# Exploring a minibinder for spore coat protein E

The target is spore coat protein E from Bacilli.

Target sequence: MKYTRQIVTKAVVAKGKKRAEASETLRPPNNPSSILGCWVINHTHQAKKHGKFVEVSGKYDINVWYAHHDHSKTSVFSETVPYRERIKLHYREDDSQGVEDIHVRVIQQPNCTEAIITPDGEQFKVTVERELHAEVVGETTVVIQVQPGDYEEEWSYKDESSSSSSTSTFSDAKESSSFS

Starting binder: NEEELEFEFDFKKFLEFLKKQLKKMEKRAKEDDPEDYEQQFEQFAKAAKKFAKKAKEYAKENQ

Predicted starting complex, target first:
């Protein structure tokens, strides 16, 4: 015989993910001879929910280590680049209720995947790739299976003074969520 | 010999630049989301290791 109980818990009620690629054109103060390296740091982001989307606004610093003056000198050129993107949310049916919290996790930090010198020899074209995961946490009702035992779910319904009581346990279920 | 000194000087400047970026990230770790910072730090550390190796190769090529 199966025994079940309803619990109210905070859980992930919607998810979305997006891998994005962006190309940026950067103009260093010296005409580059070659690119020695490219890396991205200082990524920050914030998110807002817009109906079925999460809008993420962020920024990061692109750094390009390059040779110039016919390979006789090297420098690092740095530039802060803003971005904005939308991540579509997929809701579980009948799961969204009450206050919703938006969480964006960075699955892959912005990373330089390609950096080349433009044909005119004056600029860098840098490709940056990132992957973001959005989750919405809200209240939901879950039915769990419990083991038979000394605990019986029993409600005592007395007239006027039914406050003496067998209290059914309503437990915290956050632990079963993939919520950060 | 003048060419050698110039390349060596640029290599040391490059390493100092990377150290400054690392120090900034460490300060941020004390103020921001530790998990996100750890991810960014690992990515930077990987890149810095690669670029330190490349800087050695570049210095050899221009001796």
């Amino acid at each position: 015989m199966k025994y079940t109980r309803q619990i109210v818990t905070k859980a992930v009620v919607a998810k979305g993910k997006k891998r994005a690629e962006a190309s940026e054109t950067l103009r260093p103060p010296n005409n580059p001879s070659s690119i020695l390296g490219c890396w991205v740091i200082n990524h920050t982001h914030q998110a807002k929910k817009h109906g079925k989307f999460v809008e993420v606004s962020g920024k990061y610093d692109i750094n390009v280590w390059y040779a110039h003056h016919d390979h006789s000198k090297t420098s690092v050129f740095s530039e802060t680049v803003p971005y904005r993107e939308r991540i579509k949310l997929h809701y579980r049916e009948d799961d969204s209720q009450g206050v919703e919290d938006i969480h964006v996790r960075v699955i892959q930090q912005p990373n330089c995947t390609e950096a080349i010198i433009t044909p005119d020899g004056e600029q860098f074209k840098v490709t940056v790739e990132r992957e973001l995961h959005a989750e919405v946490v809200g209240e939901t009702t879950v039915v769990i299976q419990v083991q038979p035992g000394d605990y019986e779910e029993e409600w005592s319904y007395k007239d006027e003074s039914s406050s003496s009581s067998s209290t059914s346990t309503f437990s915290d279920a956050k632990e079963s969520s993939s919520f950060s | 010999n003048e060419e050698e000194l110039e390349f060596e000087f640029d290599f040391k400047k490059f390493l100092e630049f990377l150290k400054k970026q690392l120090k900034k990230m460490e300060k941020r770790a004390k103020e921001d989301d530790p998990e996100d910072y750890e991810q960014q730090f690992e990515q930077f550390a990987k890149a810095a290791k690669k670029f330190a190796k490349k800087a050695k190769e570049y210095a050899k090529e221009n001796q």

Every structure and outcome described here is a computed prediction, not a measurement.

## 1. What does Asp36Glu do?

Asp36, in the binder's second helix, hydrogen-bonds to the target's Gln109. The variant ranks higher and becomes the baseline. Glu36 bonds to target His45 instead and rests against it and Val106, probably thanks to its longer reach. Binder Gln43 also gains a bond to the backbone of target Val40.

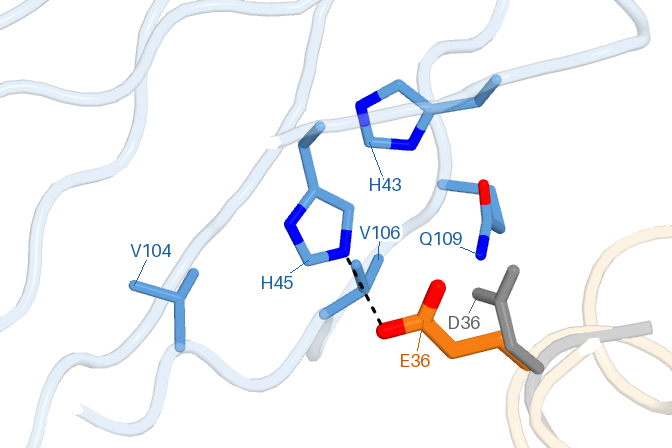
Asp36Glu with target His45, Val106 and Gln109; in close-ups the old side chain is gray, the new one orange and target residues blue. The close-ups each come from a single predicted structure, whose polar contacts are dashed; the text goes by what most predictions agree on, which may be fewer bonds.

## 2. How does Phe44His fare?

Phe44, in the second helix, lies against target Trp39 and Ile41. This substitution ranks lower and is dropped. His44 keeps only Ile41, and binder Phe17 and Gln21 also lose their packing with Trp39. A smaller, polar ring seems to suit this hydrophobic patch less well.

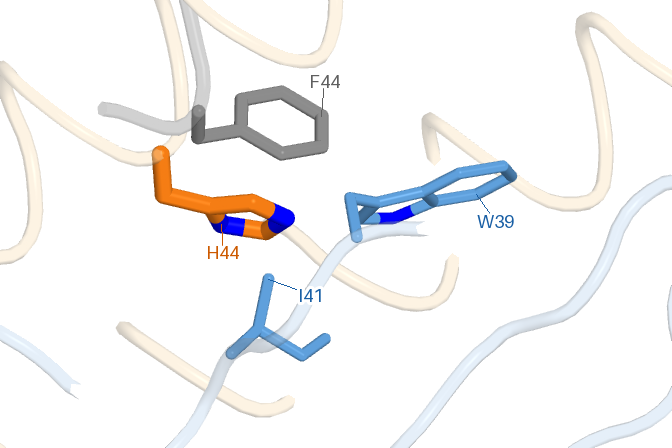
Phe44His with target Trp39 and Ile41.

## 3. What comes of Glu3Ala + Asp10Ile + Phe14Asn?

In the first helix, Glu3 grazes target Ser72 and Lys73, Asp10 grazes Lys73 and Thr74, and Phe14 sits against Trp39, Trp65 and Val76. The variant ranks far lower and is discarded. Ala3 loses contact, Ile10 only brushes Thr74, and Asn14 retains just Val76. Losing hydrophobic cover over both tryptophans is a plausible cause, though no substitution is isolated.

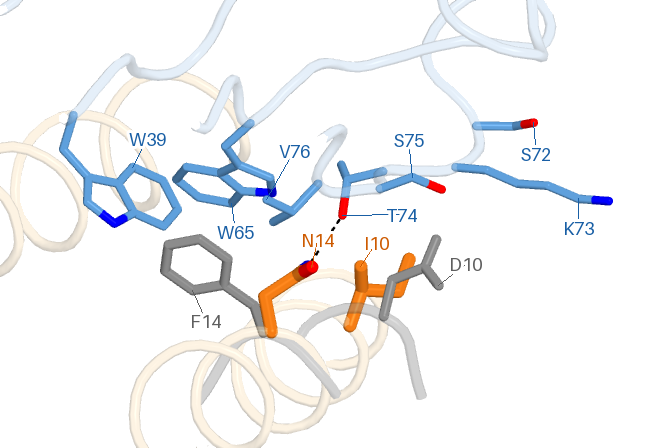
Phe14Asn and Asp10Ile with target Trp39, Trp65, Thr74 and Val76.

## 4. Where does Gln40Ile lead?

From the second helix, Gln40 hydrogen-bonds to the backbone of target Asn42 and His43 and touches Gln109. The result ranks far lower, so Gln40 stays. The binder can no longer be placed reliably. Isoleucine's side chain cannot form hydrogen bonds, which suggests that those to this target loop are an important anchor.

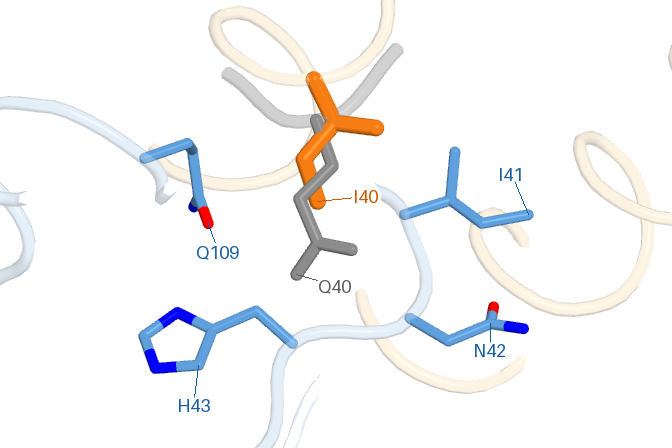
Gln40Ile with target Asn42, His43 and Gln109.

## 5. What happens with Asp10Thr + Gln39Leu?

Binder Asp10 lightly touches target Lys73 and Thr74, while binder Gln39 bonds to the target's Gln109 and Val106 backbone. The pair ranks far lower and is set aside. Thr10 makes no lasting contact, Leu39 merely skims its partners, and binder Gln43 loses its bond to target Val40. The missing hydrogen bonds may explain the fall, but either substitution could contribute.

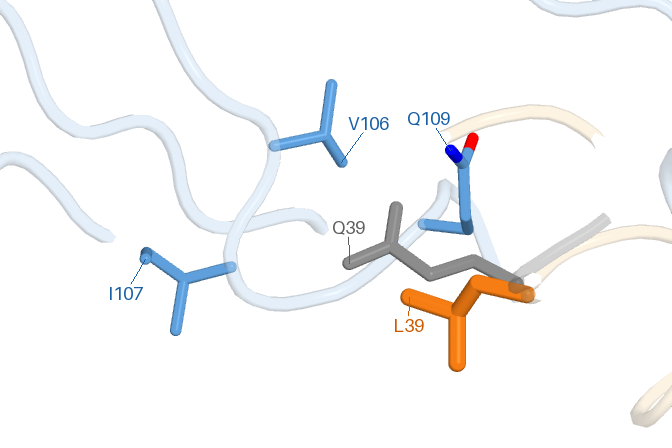
Gln39Leu with target Val106, Ile107 and Gln109.

## 6. How does Glu3Lys + Phe7Leu + Tyr58Phe compare?

Glu3 and Phe7 just reach the target around Ser72. Tyr58, late in the second helix, lies against target Leu36 and Thr74 and bonds to the His71 backbone. Together the substitutions rank higher, and all are carried forward.

Lys3 settles against Ser72, while Leu7 makes only light contacts. Phe58 gives up the hydrogen bond but adds packing with target Ala67 and His71. Elsewhere some contacts lapse, but binder Phe11 meets target Trp65, binder Asn62 meets His71, and binder Glu35 forms a salt bridge with target Arg105. A closer overall fit may account for the shared gain.

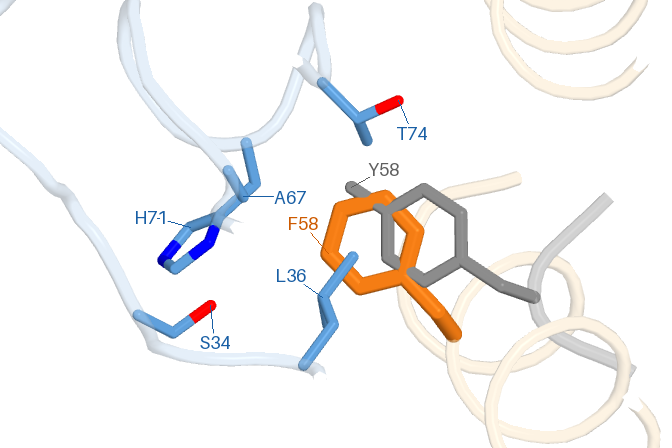
Tyr58Phe with target Leu36, Ala67, His71 and Thr74.

## 7. What follows from Phe17Tyr + Lys54Leu + Asn62Asp?

Phe17, in the first helix, contacts target Trp39 and Val76. In the second, Lys54 lies along target Leu36 and Trp65, and Asn62 touches His71. This combination ranks far lower and is not kept. The binder shifts: Tyr17 meets target Ile41 instead, Leu54 keeps only Leu36, and Asp62 loses contact. Binder Asp10 also loses its bond to the target's Thr74 backbone. The shift probably matters, but its source is unclear.

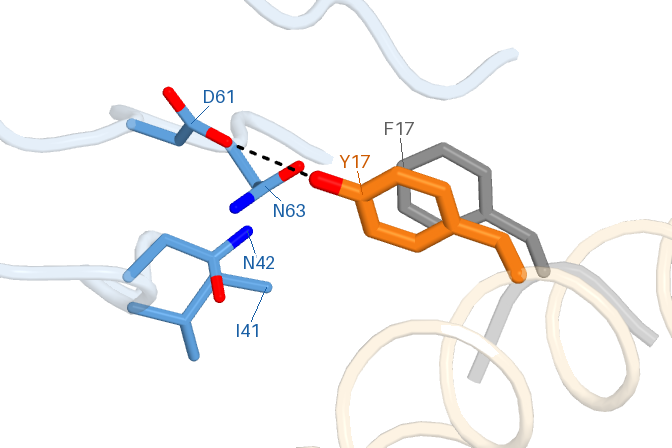
Phe17Tyr with target Ile41 and Asn63, with the old binder laid onto the new pose.

## 8. What is the effect of Phe17Ala + Gln21Glu + Ala55Tyr?

Besides Phe17's contacts with target Trp39 and Val76, the first helix supplies Gln21, which bonds to target Trp39 and Asn63 and touches Ile41. Ala55 grazes target Trp65. Ranking far lower, the variant leaves the baseline in place. No dependable binding position emerges. Alanine removes hydrophobic bulk, glutamate replaces a hydrogen-bond donor with a charge, and tyrosine needs more room; any of these could be responsible.

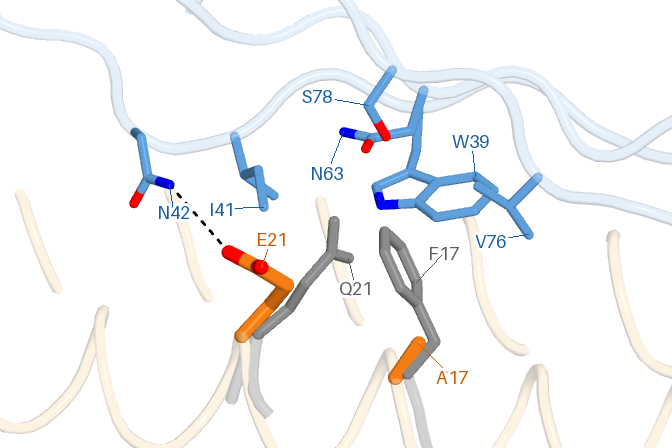
Gln21Glu and Phe17Ala with target Trp39, Asn63 and Val76.

## 9. How does Asp10Glu + Met25Leu + Phe58Met turn out?

In the baseline, Asp10 bonds to the target's Thr74 backbone, Met25 brushes Ile41, and Phe58 nestles among Leu36, Ala67, His71 and Thr74. The variant ranks lower and is dropped. Glu10 adds a bond to Thr74 and Leu25 meets Ile41 more fully, but Met58 reaches only Leu36. Binder Phe11 and Phe44 also part from target Trp65 and Trp39, respectively. The lost aromatic packing may outweigh the gains.

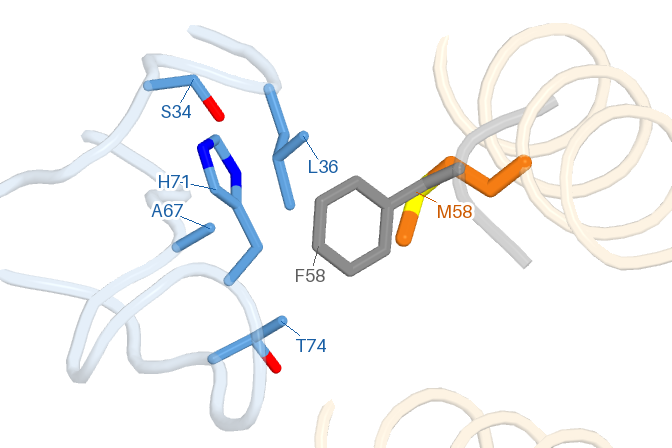
Phe58Met with target Leu36, Ala67, His71 and Thr74.

## 10. What does Lys54Arg + Ala55Trp bring?

Binder Lys54 rests on target Leu36 and Trp65, while neighbouring Ala55 hardly reaches Trp65. The pair ranks higher and joins the baseline. Arg54 keeps Leu36, and Trp55 now lies against Trp65. The large indole plausibly covers hydrophobic surface that alanine leaves open, though arginine may also help. Tyrosine at 55 belongs to a far lower-ranking variant, so an aromatic ring here is no guarantee.

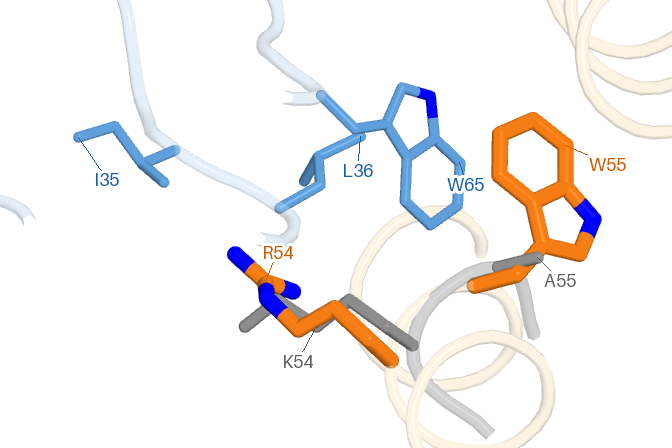
Lys54Arg and Ala55Trp with target Leu36 and Trp65.

## 11. What does Phe14Leu do?

Binder Phe14 spans target Trp39, Trp65 and Val76. The ranking is about level, and the baseline stands. Leu14 keeps only Trp65, while binder Arg54 regains contact with that ring. Set beside the asparagine variant, this hints that hydrophobic character matters more here than aromaticity.

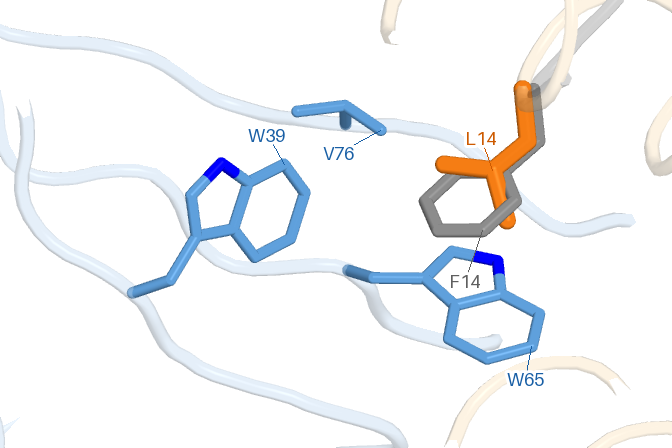
Phe14Leu with target Trp39, Trp65 and Val76.

## 12. How does Phe51Leu + Arg54Phe fare?

In the second helix, Phe51 contacts target Trp39 and Trp65, and Arg54 contacts Leu36. This variant ranks far lower and is discarded. Both new residues keep the same partners, so the contacts do not explain the drop. Both variants with a hydrophobic residue at 54 rank far lower, although each carries other substitutions.

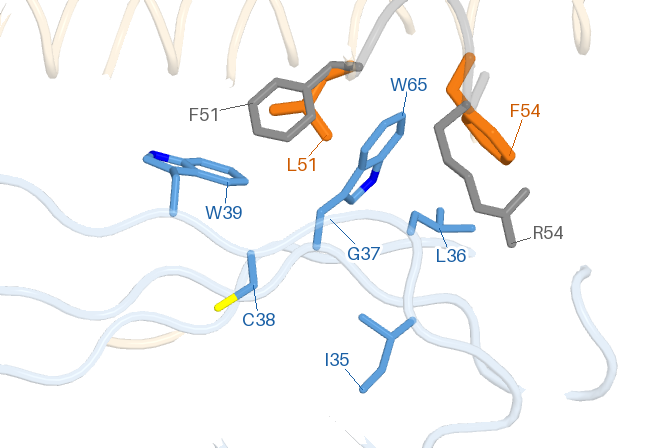
Phe51Leu and Arg54Phe with target Leu36, Trp39 and Trp65.

## 13. What happens with Leu15Lys?

Leu15, in the first helix, has no lasting contact with the target. The ranking hardly moves, and the substitution is not adopted. Lys15 also stays clear of the target, which probably explains why the charge is tolerated.

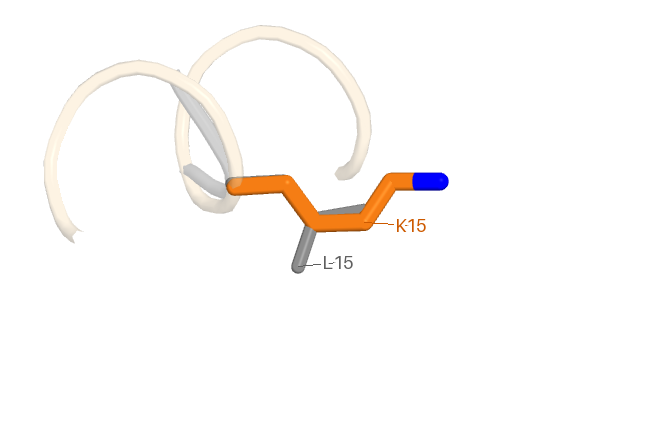
Leu15Lys, with no target residue close enough to draw.

## 14. What comes of Ala47Asn?

Ala47, in the second helix, touches target Trp39. The variant ranks about the same, so alanine stays. Asn47 keeps that contact, suggesting there is room for a slightly larger, polar side chain but little to gain from it.

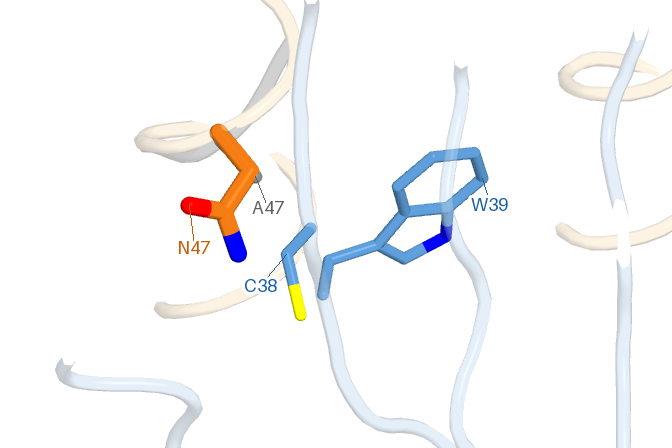
Ala47Asn with target Cys38 and Trp39.

## 15. How does Phe17Ile + Phe41Leu + Asn62Gln compare?

Binder Phe17 meets target Trp39 and Val76, binder Phe41 has no regular partner, and binder Asn62 touches target His71. The variant roughly ties with the baseline, which is retained. Ile17 keeps Val76, Leu41 stays off the interface, and Gln62 keeps His71. The salt bridge from binder Glu35 to target Arg105 disappears, so it seems dispensable, as does the ring at binder position 17.

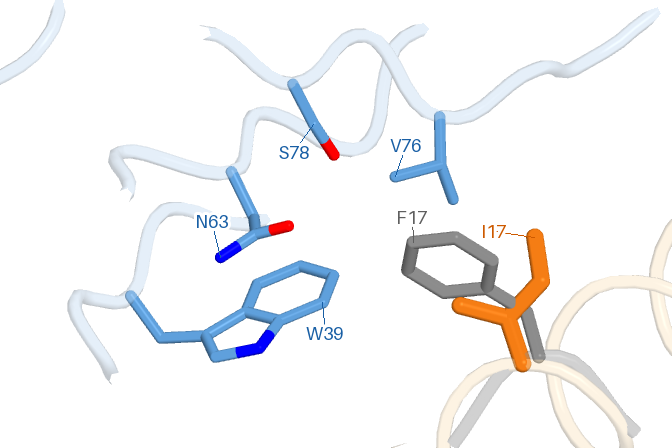
Phe17Ile with target Trp39 and Val76.

## Which design ranks highest overall?

Variant 10 does, carrying Glu3Lys + Phe7Leu + Asp36Glu + Lys54Arg + Ala55Trp + Tyr58Phe. It ranks far higher than the starting binder, and its interface is predicted with confidence.

Final binder: NEKELELEFDFKKFLEFLKKQLKKMEKRAKEDDPEEYEQQFEQFAKAAKKFAKRWKEFAKENQ

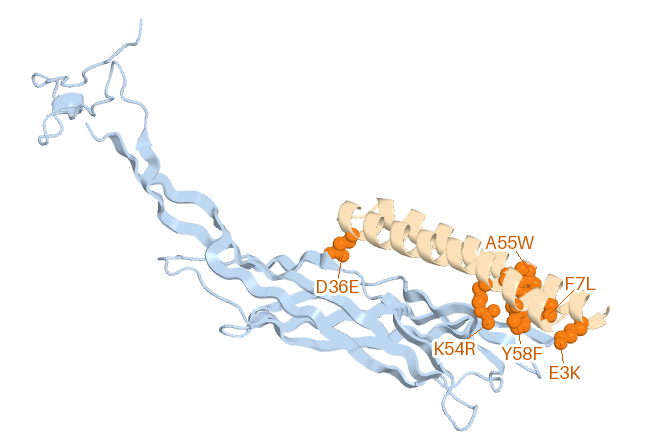
The final complex, with the target pale blue, the binder pale orange and side chains that differ from the start as orange spheres.

## What does this target want from a binder?

The predictions favor hydrophobic cover over the target's strand residues Trp39, Trp65 and Val76, supplied by binder positions 11, 14, 17, 18, 44, 51 and 55. The best design uses phenylalanine at 44 and 51 and tryptophan at 55, while leucine at 14 or isoleucine at 17 appears tolerable. Nearby, it places binder Phe58 among target Leu36, Ala67, His71 and Thr74, with a long, positively charged side chain at 54.

Around this core, the predictions favor hydrogen-bonding side chains. Binder Glu36 reaches target His45, binder Gln21 bonds to target Trp39 and Asn63, and binder Asp10, Gln39, Gln40 and Gln43 engage the target's backbone.

The clearest substitutions to avoid in the binder are isoleucine at 40 and histidine at 44. Combined substitutions give weaker grounds for avoiding asparagine at 14, alanine or tyrosine at 17, glutamate at 21, leucine at 39 or 51, hydrophobic residues at 54 and methionine at 58.